Mutating a minibinder against a phosphotyrosine protein phosphatase domain

The target is a phosphotyrosine protein phosphatase I domain-containing protein from Bacillota.

Target sequence: MRVEKVLLVCSGNTCRSPMAAALLRALWRRADPGWDLQVDSAGIGAFPGLPAAPNAVAAMKARGIDLSGHRSQAVTDLEGYDLVLGMTRAHRDALRTRFPALAGRIFTLAEYAGVGGDLSDPFGGPLQAYEETAKALEEQLQAVVERILREGSAAQ

Starting minibinder sequence: QERLRALRERHERHLRRLGRLGGEGAEAAREEREQMRRNPPESEDEMALALFRAWPFLSPADQREFVREYQRQ

Structure prediction before any mutation:
Amino acid sequence: MRVEKVLLVCSGNTCRSPMAAALLRALWRRADPGWDLQVDSAGIGAFPGLPAAPNAVAAMKARGIDLSGHRSQAVTDLEGYDLVLGMTRAHRDALRTRFPALAGRIFTLAEYAGVGGDLSDPFGGPLQAYEETAKALEEQLQAVVERILREGSAAQ
Amino acid sequence: QERLRALRERHERHLRRLGRLGGEGAEAAREEREQMRRNPPESEDEMALALFRAWPFLSPADQREFVREYQRQ
Repeated sequence: MRVEKVLLVCSGNTCRSPMAAALLRALWRRADPGWDLQVDSAGIGAFPGLPAAPNAVAAMKARGIDLSGHRSQAVTDLEGYDLVLGMTRAHRDALRTRFPALAGRIFTLAEYAGVGGDLSDPFGGPLQAYEETAKALEEQLQAVVERILREGSAAQ
Repeated sequence: QERLRALRERHERHLRRLGRLGGEGAEAAREEREQMRRNPPESEDEMALALFRAWPFLSPADQREFVREYQRQ
């Protein structure tokens, strides 16, 4: 099945998952593979309508990405997504527990990218922590793009 | 830290209220409060997970009030 809708999930939807969604959109656009990828982000404990953290906005601006319009949203329903990527194993496990019928679509970003571990939370930290998180996200999301393309092409 | 403390306090208030109301969600709310007491959330991730486990037991009205309360901050 070709992936056309992806949800990136962290806790508050103000730091990790907005950056991840923005980076994935940019990488997908650069790859230009001939189909649209809808990318959303949400948080398992998010309160709607909050902006991205200032340091997340700054880290993305350094990459030419305008995150200033981001507004947080909570995880409510996963039925419309082909792929759901949590930032940590705890996020993945909580999502799988709440949505057991969809467990086969729910991974950590790192495991889907083919690496281990959890992505650390830069929340409350300096800009440099957000920059390091953004770099780690970008590397993993490049691998995600390659996997989606590989698996989407193999289906033909 | 101050944001985490505020979130924890609000979550505990909602669970206490649910635990007093009776019904299906009250037992789950009491169990979640006990879990939080044994393993207090030490990060925003842990607090978010605690909220996520409790969310299905909140009424739609309580869900909206919880959201409104946090938006005013």

Every structure here is computed, and every verdict on binding comes from a predicted score for the interface, with nothing measured.

1. We begin with L49Y, in the binder's third helix, and this candidate is inferior by the score. A leucine gives way to a larger aromatic side chain with a polar tip. The model cannot place either version on the target with confidence, so we have no contacts to explain the drop. The starting design remains the incumbent, our best so far.

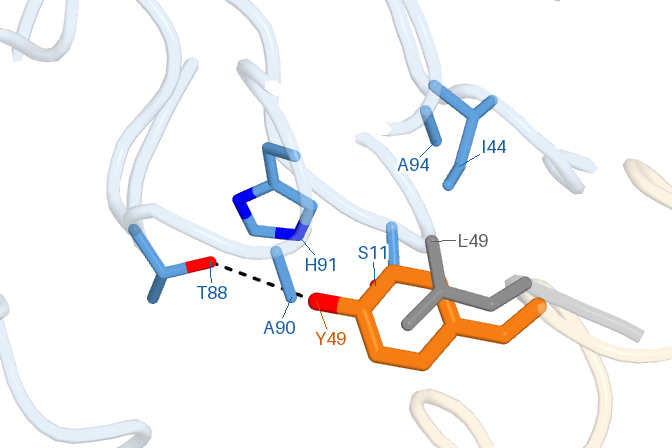
L49Y near target Ile44, Ala90 and His91, with the old side chain gray, the new one orange and the target's residues blue, as in all the close-ups. Throughout, dashed lines are the polar contacts of just the one model drawn; a bond that most other predictions lack is treated as absent in the text.

2. Next is F52L, in the same helix, and predicted affinity is lower. Leucine keeps the position hydrophobic but gives up the broad face of the ring. With the docking still uncertain before and after, we cannot say what that ring touches. Phe52 stays.

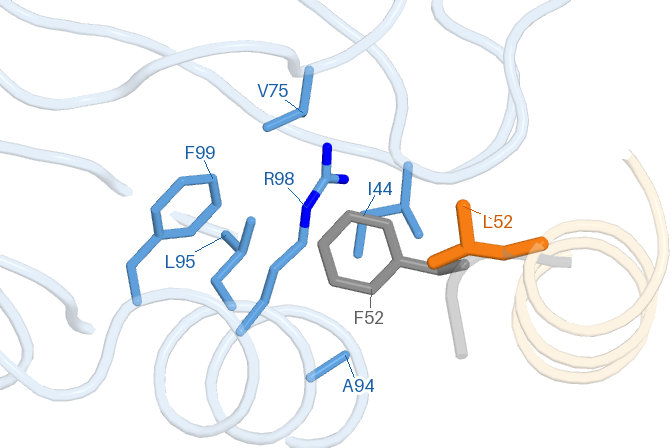
F52L, shown with target Ile44, Val75, Ala94 and Arg98.

3. D45H, also in the third helix, comes out behind in the prediction. It exchanges a small, negatively charged side chain for a mostly neutral ring. Neither design has a trustworthy placement, so the cause is open, and we keep Asp45.

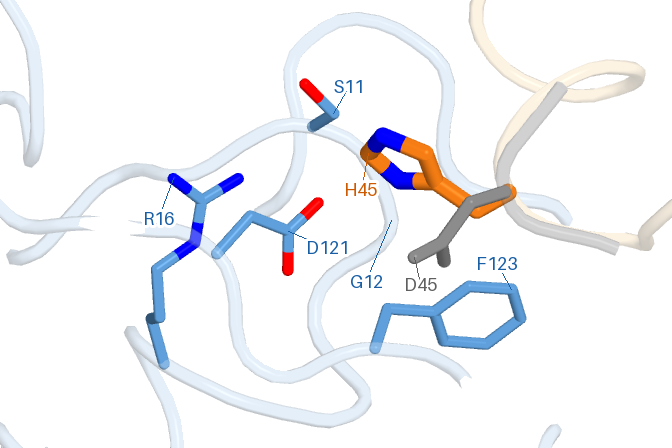
D45H near target Ser11, Arg16 and Asp121, with the old binder laid onto the new pose.

4. F57E is predicted to be harmless, though no help either. Chemically this is a drastic swap, from an oily ring to an acid near the end of the third helix. But the binding mode is unresolved on both sides, so the tie tells us little. The incumbent stands.

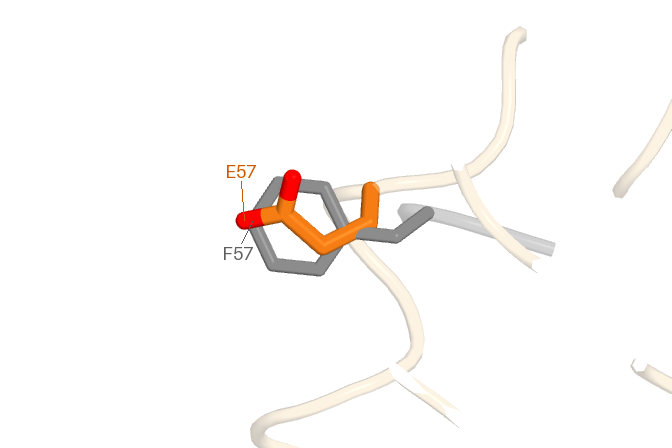
F57E, with no target residue close enough to be drawn.

5. This candidate combines H11Y in the first helix with E44H in the third, and it is more likely to bind, by the model. Now we have a pose we can read. The binder's Tyr11 lies against target Gly45 and Phe47 and hydrogen-bonds to the backbone of Gly45. The binder's His44 rests on target Ser11 and hydrogen-bonds to target Asp121.

Tyrosine plausibly suits this loop by offering both a flat ring and a hydroxyl, while losing the glutamate may remove a repulsion with Asp121. The mutations arrive together, so we cannot divide the credit. Both go into the new incumbent.

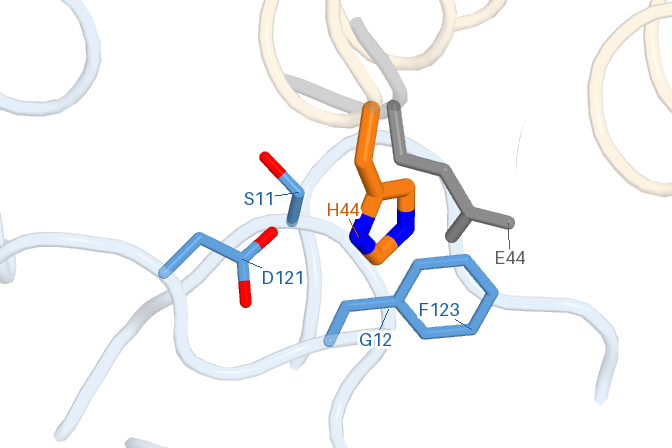
E44H, shown with target Ser11, Gly12, Asp121 and Phe123.

6. With L49I, the candidate is inferior by the score. In the incumbent, Leu49 nestles against target Ile44 and Ala90, and with isoleucine the model loses confidence in the docking. The two side chains are the same size, but isoleucine branches next to the backbone and is less comfortable in a helix. Since tyrosine also fell short earlier, shape probably matters here. We keep leucine.

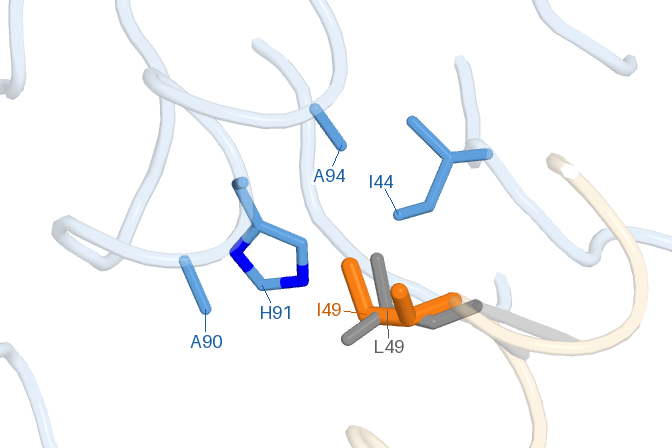
L49I, shown with target Ile44, Ala90, His91 and Ala94.

7. A48W, in the third helix, is predicted to be very harmful. The binder's Ala48 sits directly against target Ser11 and Ile44, and the tryptophan version has no dependable pose. The likely reason is room: where a methyl group already meets the target, a double ring could push the whole helix away. Ala48 stays.

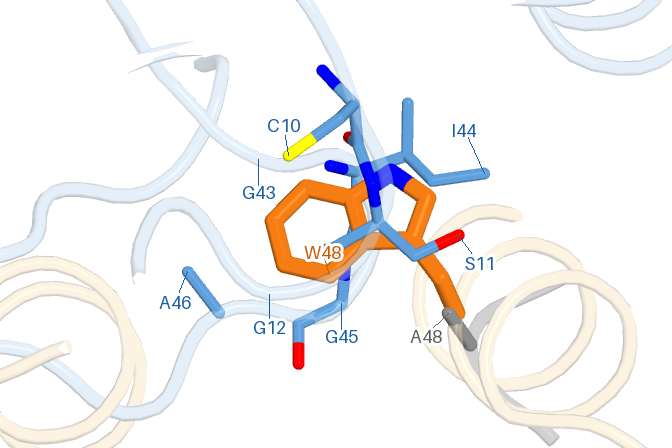
A48W near target Ser11, Gly12, Ile44 and Gly45, with the variant laid onto the earlier design's pose.

8. For F52M, predicted affinity is much lower. We can now see what Phe52 does: it lies among target Ile44, Val75, Ala94 and Arg98. With methionine, the placement becomes uncertain. A thin, flexible chain probably cannot fill that largely nonpolar space as a rigid ring does. The incumbent is unchanged.

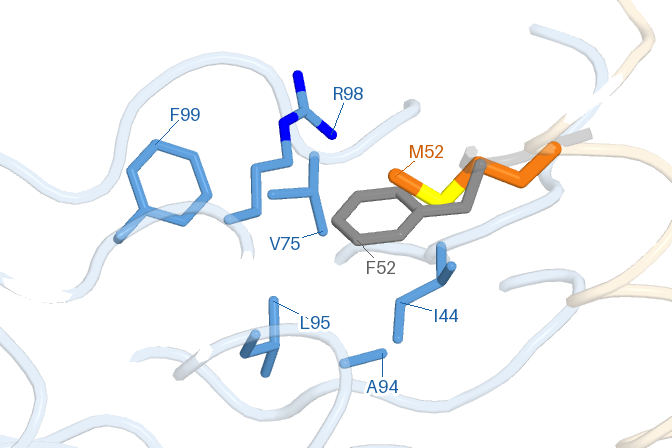
F52M, shown with target Ile44, Val75, Ala94 and Arg98.

9. F52L returns, this time in the design carrying Tyr11 and His44, and it comes out far behind in the prediction. The ring's contacts with target Ile44, Val75, Ala94 and Arg98 give way to a complex the model cannot settle. Leucine and methionine are both hydrophobic, so we infer that this site also needs phenylalanine's size or flatness. We retain Phe52.

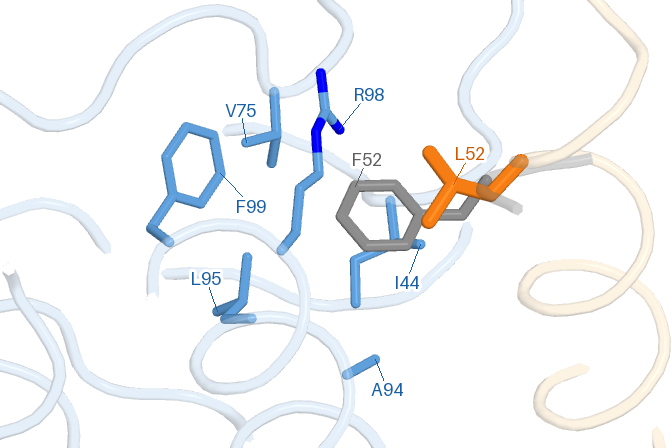
F52L, with target Ile44, Val75, Ala94 and Arg98 around it.

10. P56I, late in the third helix, is predicted to be helpful. Proline and isoleucine both lean on target Arg98, so the partner is the same. Elsewhere, the binder's Trp55 gains contact with target Thr76, while His44 loses its hydrogen bond to target Asp121 and Phe52 slips away from target Val75.

That mixed exchange does not clearly explain the gain. Isoleucine may cover the nonpolar stem of the arginine better, or removing proline may relax the helix. This candidate becomes the incumbent.

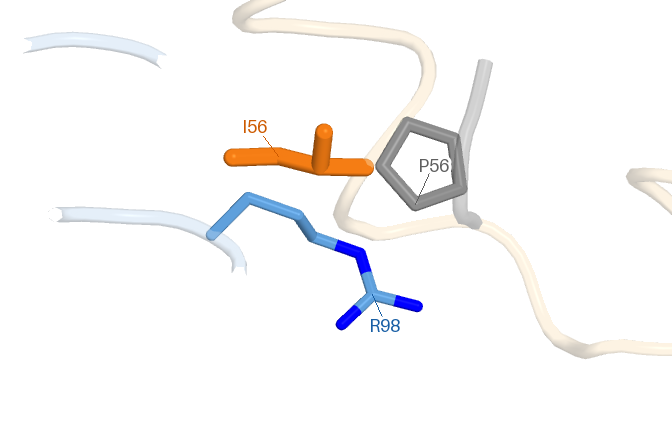
P56I, shown with target Arg98.

11. V67N, in the fourth helix, comes out about level in the prediction. Val67 only grazes target Pro48, and asparagine brushes Pro48, Ala74 and Thr76 just as lightly. The binder's Tyr70 also picks up target Ala46. Such loose contact suggests a rim position that accepts either a polar or a nonpolar side chain. Without a gain, valine stays.

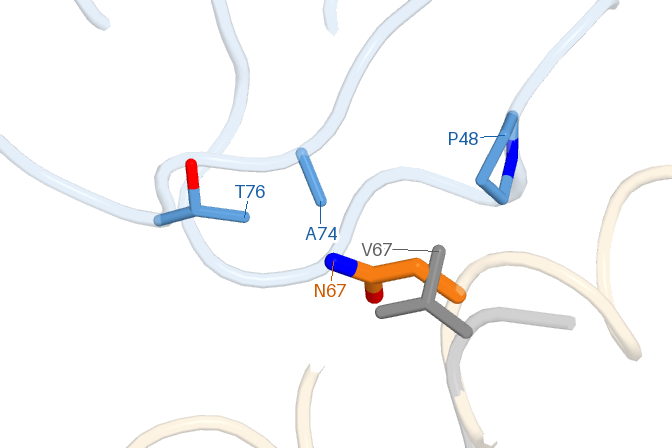
V67N, shown with target Pro48, Ala74 and Thr76.

12. With R3K, near the start of the first helix, predicted affinity is essentially unchanged. Arg3 skims target Phe123 and Gly124, whereas lysine settles against Phe123, and the binder's Val67 gains contact with target Ala74. Both side chains are long and positively charged, which may be why they serve equally well. We continue with Arg3.

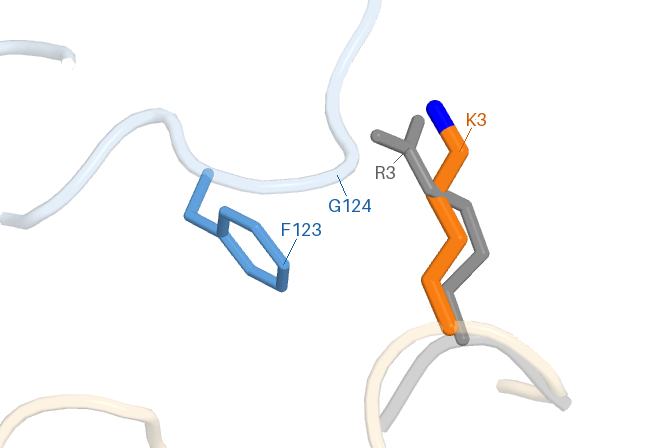
R3K, shown with target Phe123 and Gly124.

13. Here H44R and I56L come together, both in the third helix, and the candidate is about equal by the score. The incumbent's His44 touches target Ser11. Arginine instead forms a salt bridge with target Asp121, hydrogen-bonds to Thr14 and lies against Phe123, but it also brings its positive charge close to target Arg16. Leu56 meets target Arg98 as isoleucine did, and the binder's Tyr70 gains target Ala46.

Repulsion may cancel the new attractions, or the two mutations may offset each other. Either way, a richer set of contacts need not mean a better prediction. Neither mutation is kept.

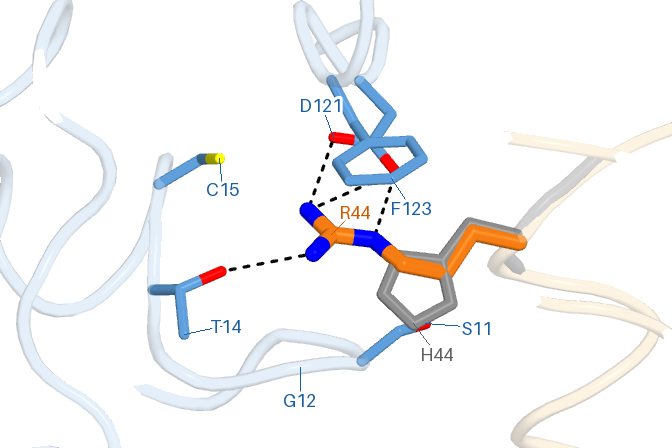
H44R, shown with target Ser11, Thr14, Asp121 and Phe123.

14. We see F52M again, now alongside Ile56, and the candidate is far less likely to bind, by the model. Phe52 in this incumbent contacts target Ile44, Ala94 and Arg98, and methionine once more leaves the docking unresolved. The improvement at position 56 apparently cannot make up for the missing ring, so Phe52 stays.

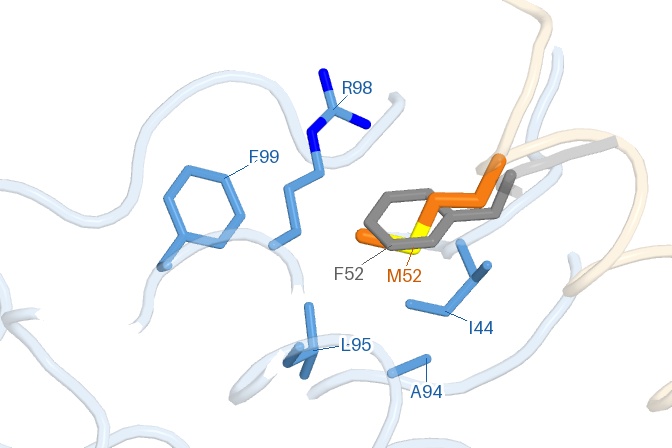
F52M, shown with target Ile44, Ala94, Leu95 and Arg98.

15. L51F, in the third helix, comes out far ahead in the prediction. Leu51 hardly reaches target Gly45, but phenylalanine lies firmly against it. Glycine has no side chain, so it leaves bare backbone that a flat ring can plausibly cover.

The surrounding interface shifts too. The binder's His14 gains a hydrogen bond to the backbone of target Ala46, Phe52 regains target Val75, and Trp55 trades its packing against target Thr76 for Ala74. Gln71 loses contact with target Pro48. The benefit may therefore reflect better seating of the binder as a whole. This is our new incumbent.

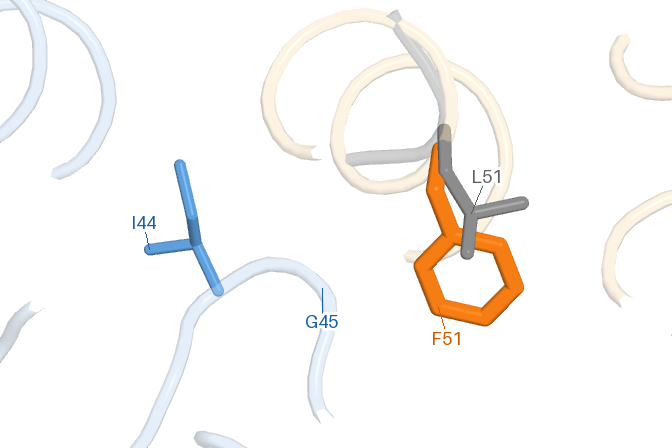
L51F, shown with target Ile44 and Gly45.

16. Q63L, in the fourth helix, is greatly inferior by the score. Gln63 rests against target Thr76, which leucine only just reaches. The binder's Leu7 and Gln71 gain contact with target Phe47 and Pro48, respectively. But Arg3 loses both its packing and its backbone hydrogen bond at target Gly124, and His14 loses its bond to the backbone of target Ala46.

Glutamine's reach and polarity may suit the threonine, and the losses in the first helix suggest that the mutation shifts the whole binder. We keep Gln63.

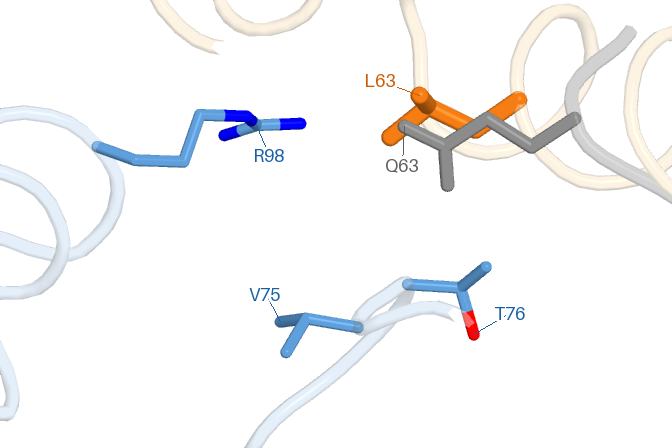
Q63L, shown with target Val75, Thr76 and Arg98.

17. Q71L, near the binder's C terminus, is predicted to be neutral. Gln71 has no lasting contact with the target, while leucine lies against target Pro48. That is a reasonable nonpolar pairing, but it is probably too peripheral to add much. The incumbent stands.

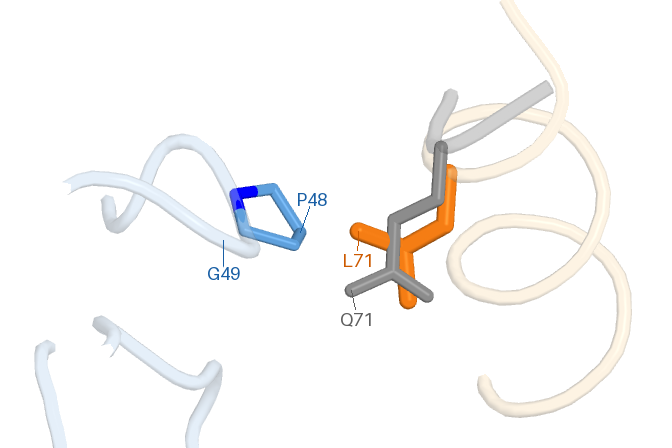
Q71L, shown with target Pro48 and Gly49.

The best design overall is candidate 15, carrying H11Y, E44H, L51F and P56I. It is far superior to the start by the score, and the model is confident in its interface.

Final sequence: QERLRALRERYERHLRRLGRLGGEGAEAAREEREQMRRNPPESHDEMALAFFRAWIFLSPADQREFVREYQRQ

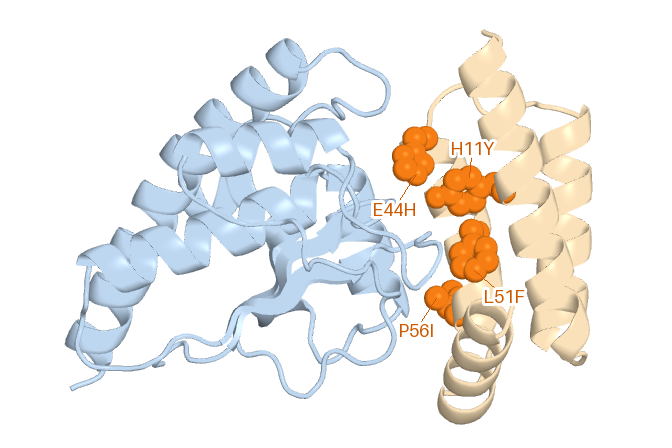
The whole final complex, with the target pale blue, the binder pale orange and the side chains that differ from the start as orange spheres.

So what does this target want? The predictions favor a closely fitted third helix at the center of the interface. Binder position 52 calls for phenylalanine among target Ile44, Val75, Ala94 and Arg98. Position 48 is best left small against target Ser11 and Ile44, and position 49 prefers leucine against Ile44 and Ala90. Isoleucine is favored over proline at 56, beside target Arg98.

Along the target loop from Gly45 to Pro48, the predictions favor rings and hydrogen bonds to the backbone. The binder's Phe51 covers Gly45, Tyr11 and His14 bond to the loop and lie against Phe47, and Tyr70 meets Phe47 and Pro48. Of these, only Phe51 is tested on its own.

Near the target's charged residues, the favored side chains are polar. In the final model, the binder's His44 again hydrogen-bonds to target Asp121. The binder's Asp45 bonds to target Ser11 and forms a salt bridge with Arg16, although it sits close to the like charge of Asp121. Glutamine is preferred at binder position 63, against target Thr76.

The predictions argue against a slimmer side chain at binder position 52, great bulk at 48, isoleucine or tyrosine at 49, histidine at 45 and leucine at 63. Positions 3, 67 and 71 tolerate the mutations tried, but their added contacts bring no predicted gain in affinity.